User: How can a small helical binder grip a site that mixes hydrophobic side chains, exposed backbone and acidic groups? The target is ribosomal protein uL6 from Legionella pneumophila.

Target: MSRVAKAPVIHSANVEVTFVDGVITVKGPKGILTQKINKLVNIQHSKESNKLEFSPASNDPMGWAQAGTARALVRNMVQGVTEGYTVTLELVGVGYRAQSKDKSISLSLGYSHSIEYDLPKGVTVETPNNTTILLKGVDKQVLGQIASEIRAFRPPEPYKGKGVKYAGEQIVRKEAKKK

Starting binder: EEERSREEERDEEFEAFLYQQLQAMAPLLRMYRRNGGNDPESRRKFLYYLYQFFKGEAEEFERRRQQ

Reply: It has to cover the greasy parts while giving polar groups partners in place of water. All structures and outcomes here are computed predictions, with nothing measured experimentally. The binder has 67 residues, so numbers above 100 belong to the target.

User: In the first helix, A24 touches Y111 and F153, and P27 touches E149, A152 and F153. Does A24I/P27V make the binder less effective?

Reply: No, it is predicted to be far more effective, and becomes the parent for further mutations. I24 meets the same rings, V27 retains E149 and F153, and new hydrogen bonds form from Y49 to the S114 backbone and from F53's backbone to S112. Isoleucine probably fills more space, while removing proline may regularize the helix.

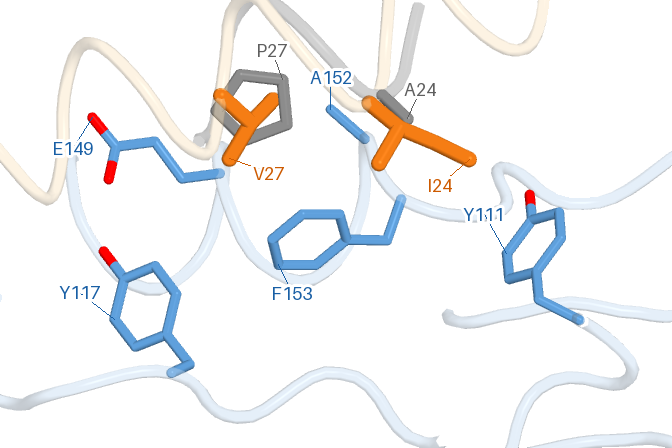
A24I/P27V near Y111, E149 and F153, with old side chains gray, new ones orange and target residues blue. In every panel, a dashed line is a polar contact in that particular model; the discussion ignores those that don't recur across predictions.

User: L28 rests on F153. In the second helix, F53 covers Y111, H113 and I115, while E57 touches Y111 and hydrogen-bonds to S112. How would L28M/F53M/E57N fare?

Reply: Likely worse than the parent. M28 shifts to I115 and M53 loses Y111, though N57 still bonds to S112. Reduced packing on the target's rings may be the cost.

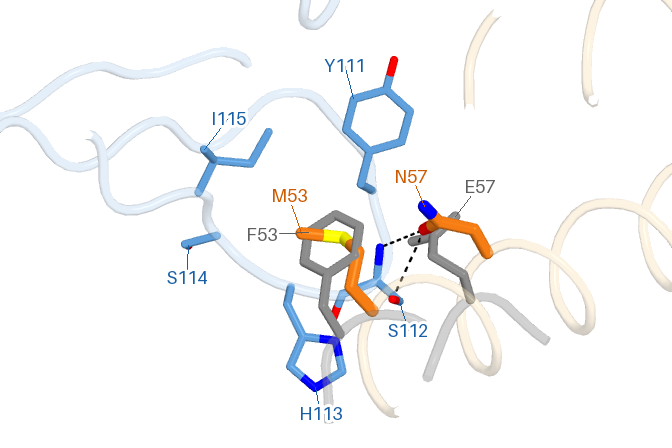
F53M and E57N beside Y111, S112, H113 and I115.

User: Q20 lies against Y111, and V27 against E149 and F153. Does Q20V/V27M improve or spoil binding?

Reply: It spoils predicted binding badly. V20 only grazes Y111. M27 keeps valine's partners, but hydrogen bonds to the A152 and D118 backbones disappear, suggesting a shifted fit.

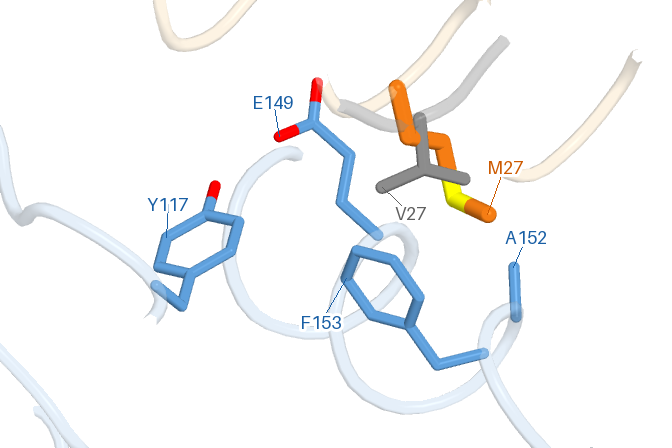
V27M near E149, A152 and F153.

User: Y49 bonds to the S114 backbone, and F53 covers Y111, H113 and I115. What consequence does Y49L/F53Y have?

Reply: Predicted binding becomes much weaker, and no reliable bound arrangement emerges. A hydroxyl at 53 might be awkward to bury, but that is conjecture.

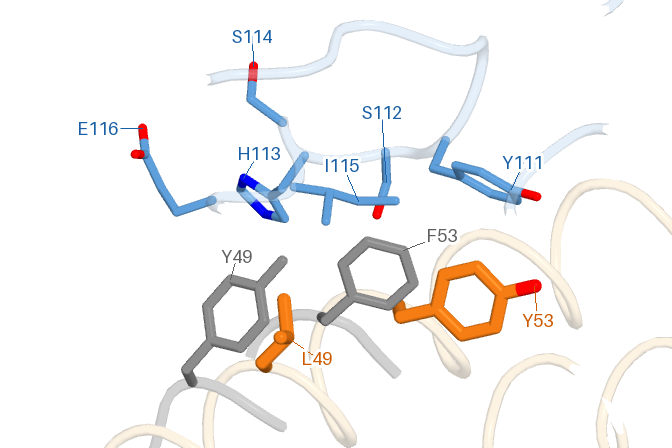
Y49L/F53Y along the target stretch from Y111 to E116.

User: Q20 and E57 both touch Y111, and E57 bonds to S112. Is the effect of Q20D/E57Q on affinity positive, negative or null?

Reply: Strongly negative in the prediction. The binder's placement becomes uncertain, leaving no contacts to explain why.

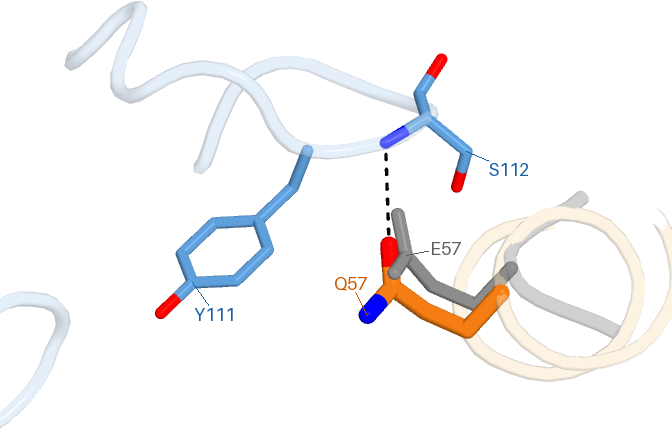
E57Q beside Y111 and S112.

User: Q20 touches Y111, N35 bonds to the D118 backbone, and G56 skims S112 and H113. Does Q20L/N35H/G56S weaken binding?

Reply: Yes, it is expected to be far weaker, with no dependable docking position. Histidine might disturb the backbone bond, or serine crowd the target's loop, but the three mutations cannot be separated.

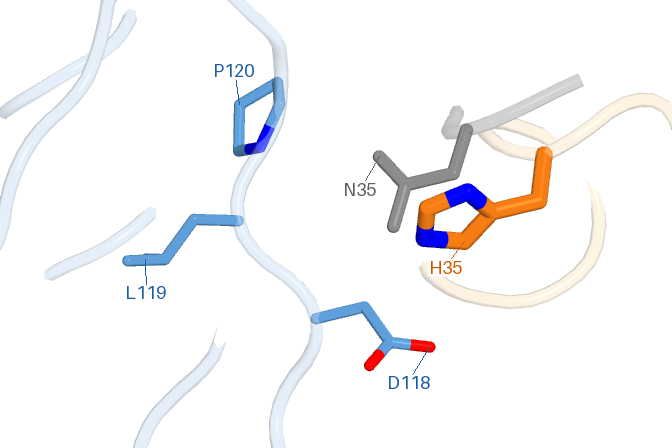
N35H near D118, L119 and P120.

User: Q20 sits on Y111, Q23 bonds to the A152 backbone, and R30 forms a salt bridge with E149. How would Q20F/Q23R/R30M compare?

Reply: Likely worse than the parent. R23 keeps its bond and reaches P155, but F20 finds no lasting contact and M30 merely rests against E149. Those losses may outweigh the gain.

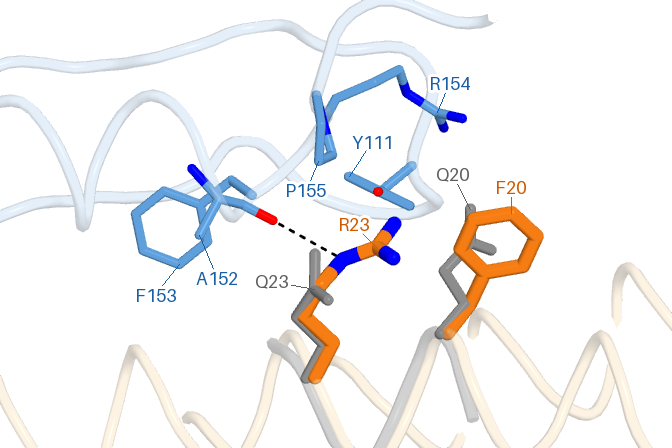
Q20F and Q23R near Y111, A152 and P155.

User: I24 contacts Y111 and F153, and E57 bonds to S112. Does I24F/E57L help or harm?

Reply: It does great harm to modelled binding. F24 additionally reaches I115, but L57 disengages and Q20 leaves Y111. Leucine's side chain cannot hydrogen-bond to S112, and the larger ring may displace its neighbours.

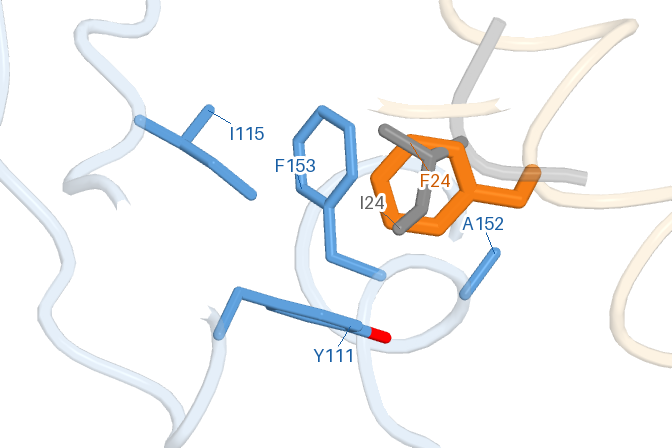
I24F among Y111, I115 and F153.

User: Q23 bonds to the A152 backbone, and R30 pairs with E149. What follows from Q23Y/R30F?

Reply: Much weaker predicted binding. Both rings scarcely reach those partners, and N35 loses its bond to the D118 backbone. Losing several polar links together probably loosens the first helix's hold.

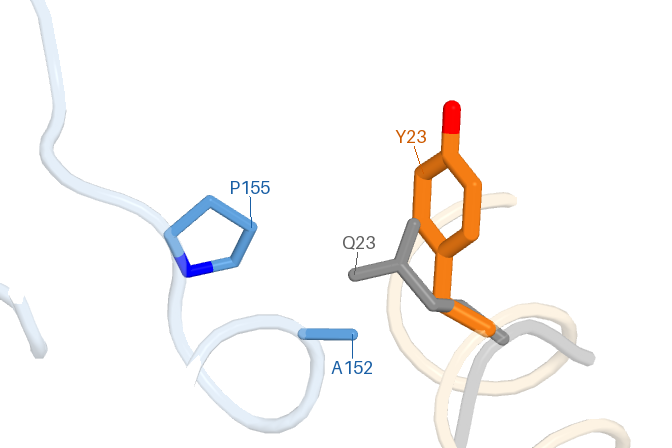
Q23Y near A152 and P155.

User: M31 lies on Y117 and D118, while Q52 brushes H113. What is the effect of M31Y/Q52K on affinity?

Reply: Strongly negative by computation, with no convincing bound structure. A rigid ring may not fit where flexible methionine does, although lysine could contribute.

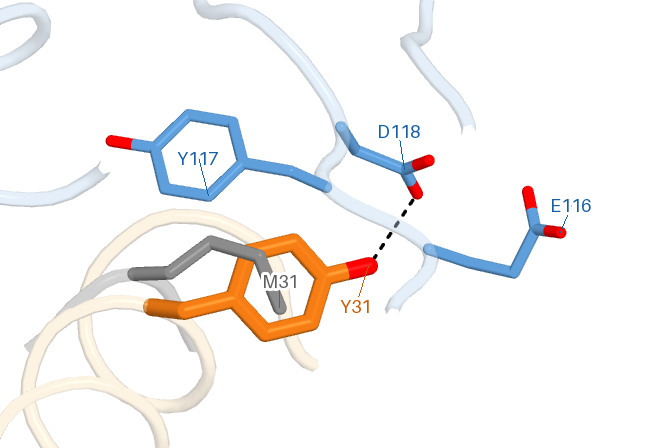
M31Y beside E116, Y117 and D118.

User: E2 has no regular target contact, and Y49 bonds to the S114 backbone. Does E2R/Y49F make the binder less effective?

Reply: No, it is predicted to be more effective, and is the new parent. F49 gives up the hydrogen bond and settles against I115, so hydrophobic contact may suit this spot better. R2 stays off the interface, though an indirect effect is possible.

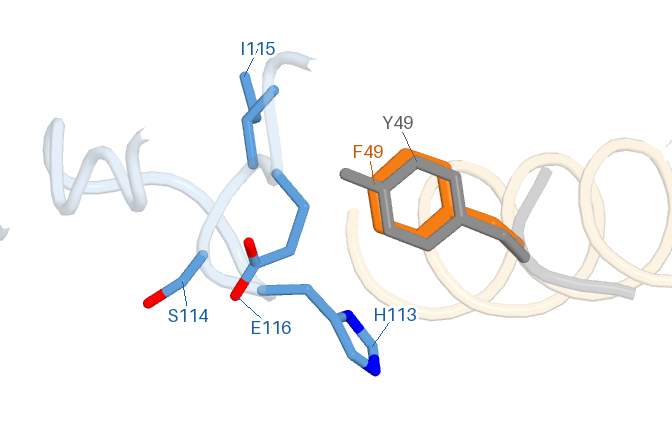
Y49F near S114 and I115.

User: E9 is away from the interface, and R30 pairs with E149. How would E9G/R30Y fare?

Reply: Likely on par with the parent, which stays. G9 makes no contact and Y30 hardly reaches E149. That salt bridge appears dispensable, perhaps because R34 also pairs with E149.

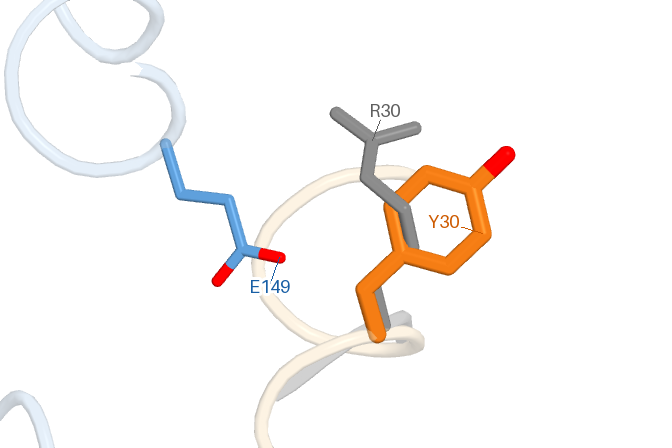
R30Y beside E149.

User: R4 has no stable contact, and Q20 touches Y111. Does R4Y/Q20E improve or spoil binding?

Reply: It tends to spoil it in the prediction. Y4 stays clear, E20 keeps Y111 and gains a salt bridge with R154, and Q23 packs less against A152. The contacts offer no clear explanation, though an exposed ion pair may barely repay the water it displaces.

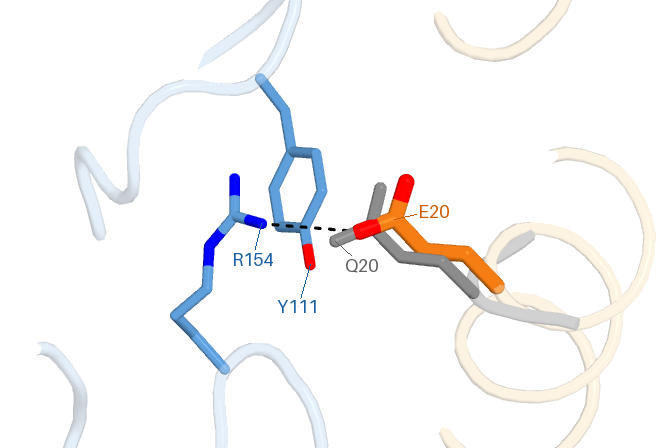
Q20E near Y111 and R154.

User: Q23 bonds to the A152 backbone, V27 touches E149 and F153, and F49 touches I115. What does Q23K/V27A/F49M do?

Reply: Predicted binding is essentially unchanged, so the parent remains. A27 keeps both partners, while K23 and M49 make only glancing contact. A new hydrogen bond from R34 to Q145 may compensate.

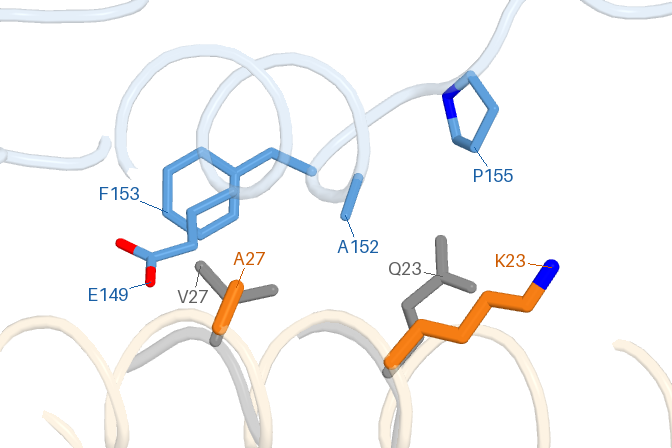
Q23K and V27A near E149, A152 and F153.

User: Q23 bonds to the A152 backbone, G36 sits in a loop without target contact, and E57 bonds to S112. What is the effect of Q23R/G36Y/E57N?

Reply: Positive for predicted affinity, and this variant becomes the parent. R23 keeps its bond and adds P155, Y36 lies against D118 and hydrogen-bonds to it, and N57 preserves the S112 bonds. Q23R and E57N each appeared in a weaker variant, which hints at Y36, but nothing isolates it.

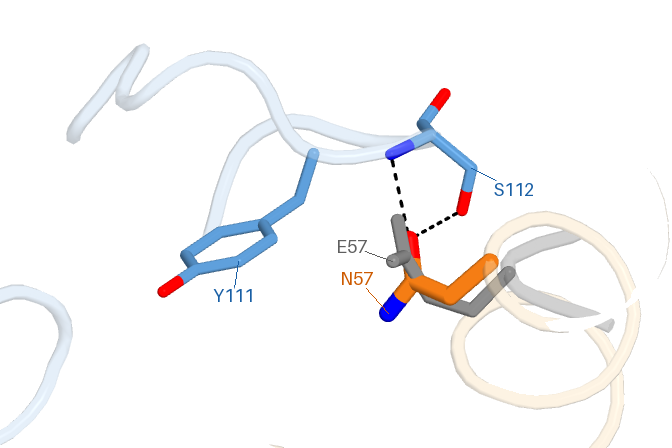
E57N beside Y111 and S112.

User: Q52 grazes S112 and H113, and E60 has no persistent contact. Does Q52R/E60Q weaken binding?

Reply: No, it is predicted to be about equally effective, and is not kept. R52 and Q60 only skim the loop around S112, probably too lightly to matter.

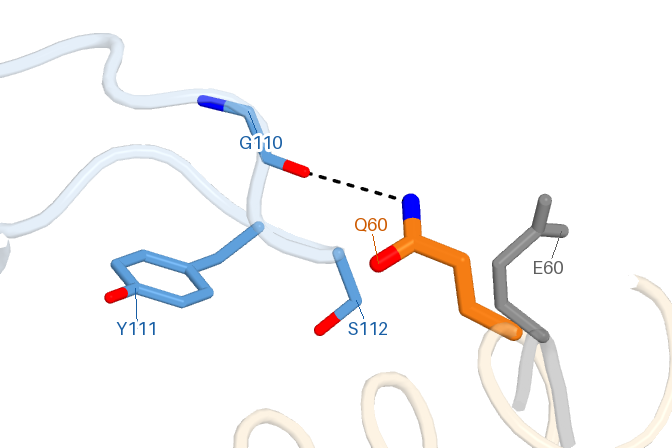
E60Q near G110, Y111 and S112.

User: Which design is best overall?

Reply: The one carrying E2R/Q23R/A24I/P27V/G36Y/Y49F/E57N. It is predicted to bind far better than the start, with a confidently modelled interface.

Final binder: ERERSREEERDEEFEAFLYQQLRIMAVLLRMYRRNYGNDPESRRKFLYFLYQFFKGNAEEFERRRQQ

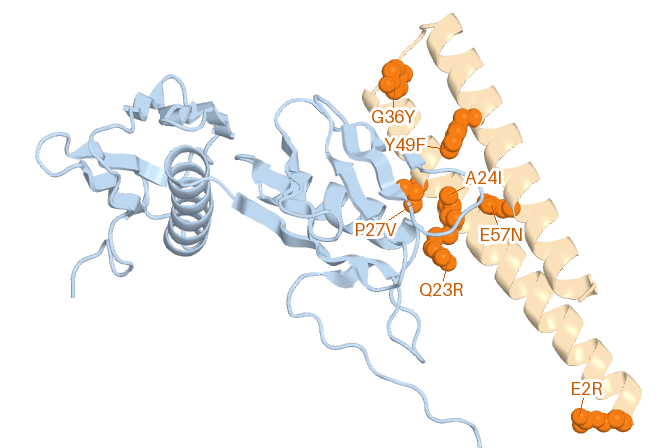
The final complex, with the target pale blue, the binder pale orange and side chains that differ from the start as orange spheres.

User: So what does this target want from a binder?

Reply: The predictions favor a hydrophobic centre over Y111, I115 and F153: isoleucine at binder position 24, compact valine or alanine at 27, leucine at 28 and phenylalanine at 53, with methionine at 31 on Y117. Phenylalanine is also favored at 49, although its I115 contact is not evident in the final model.

Around that centre, they favor hydrogen bonding: glutamine at 20 to Y111, arginine or glutamine at 23 to the A152 backbone, arginine at 34 to Y117 and E149, asparagine at 35 and tyrosine at 36 to D118, and asparagine or glutamate at 57 to S112. Position 30 is more forgiving.

They argue against proline at 27, bulkier residues at 24, 27 or 31, leucine at 57, and replacing Q20 or F53. Since mutations always came in groups, these warnings are inferences from combinations.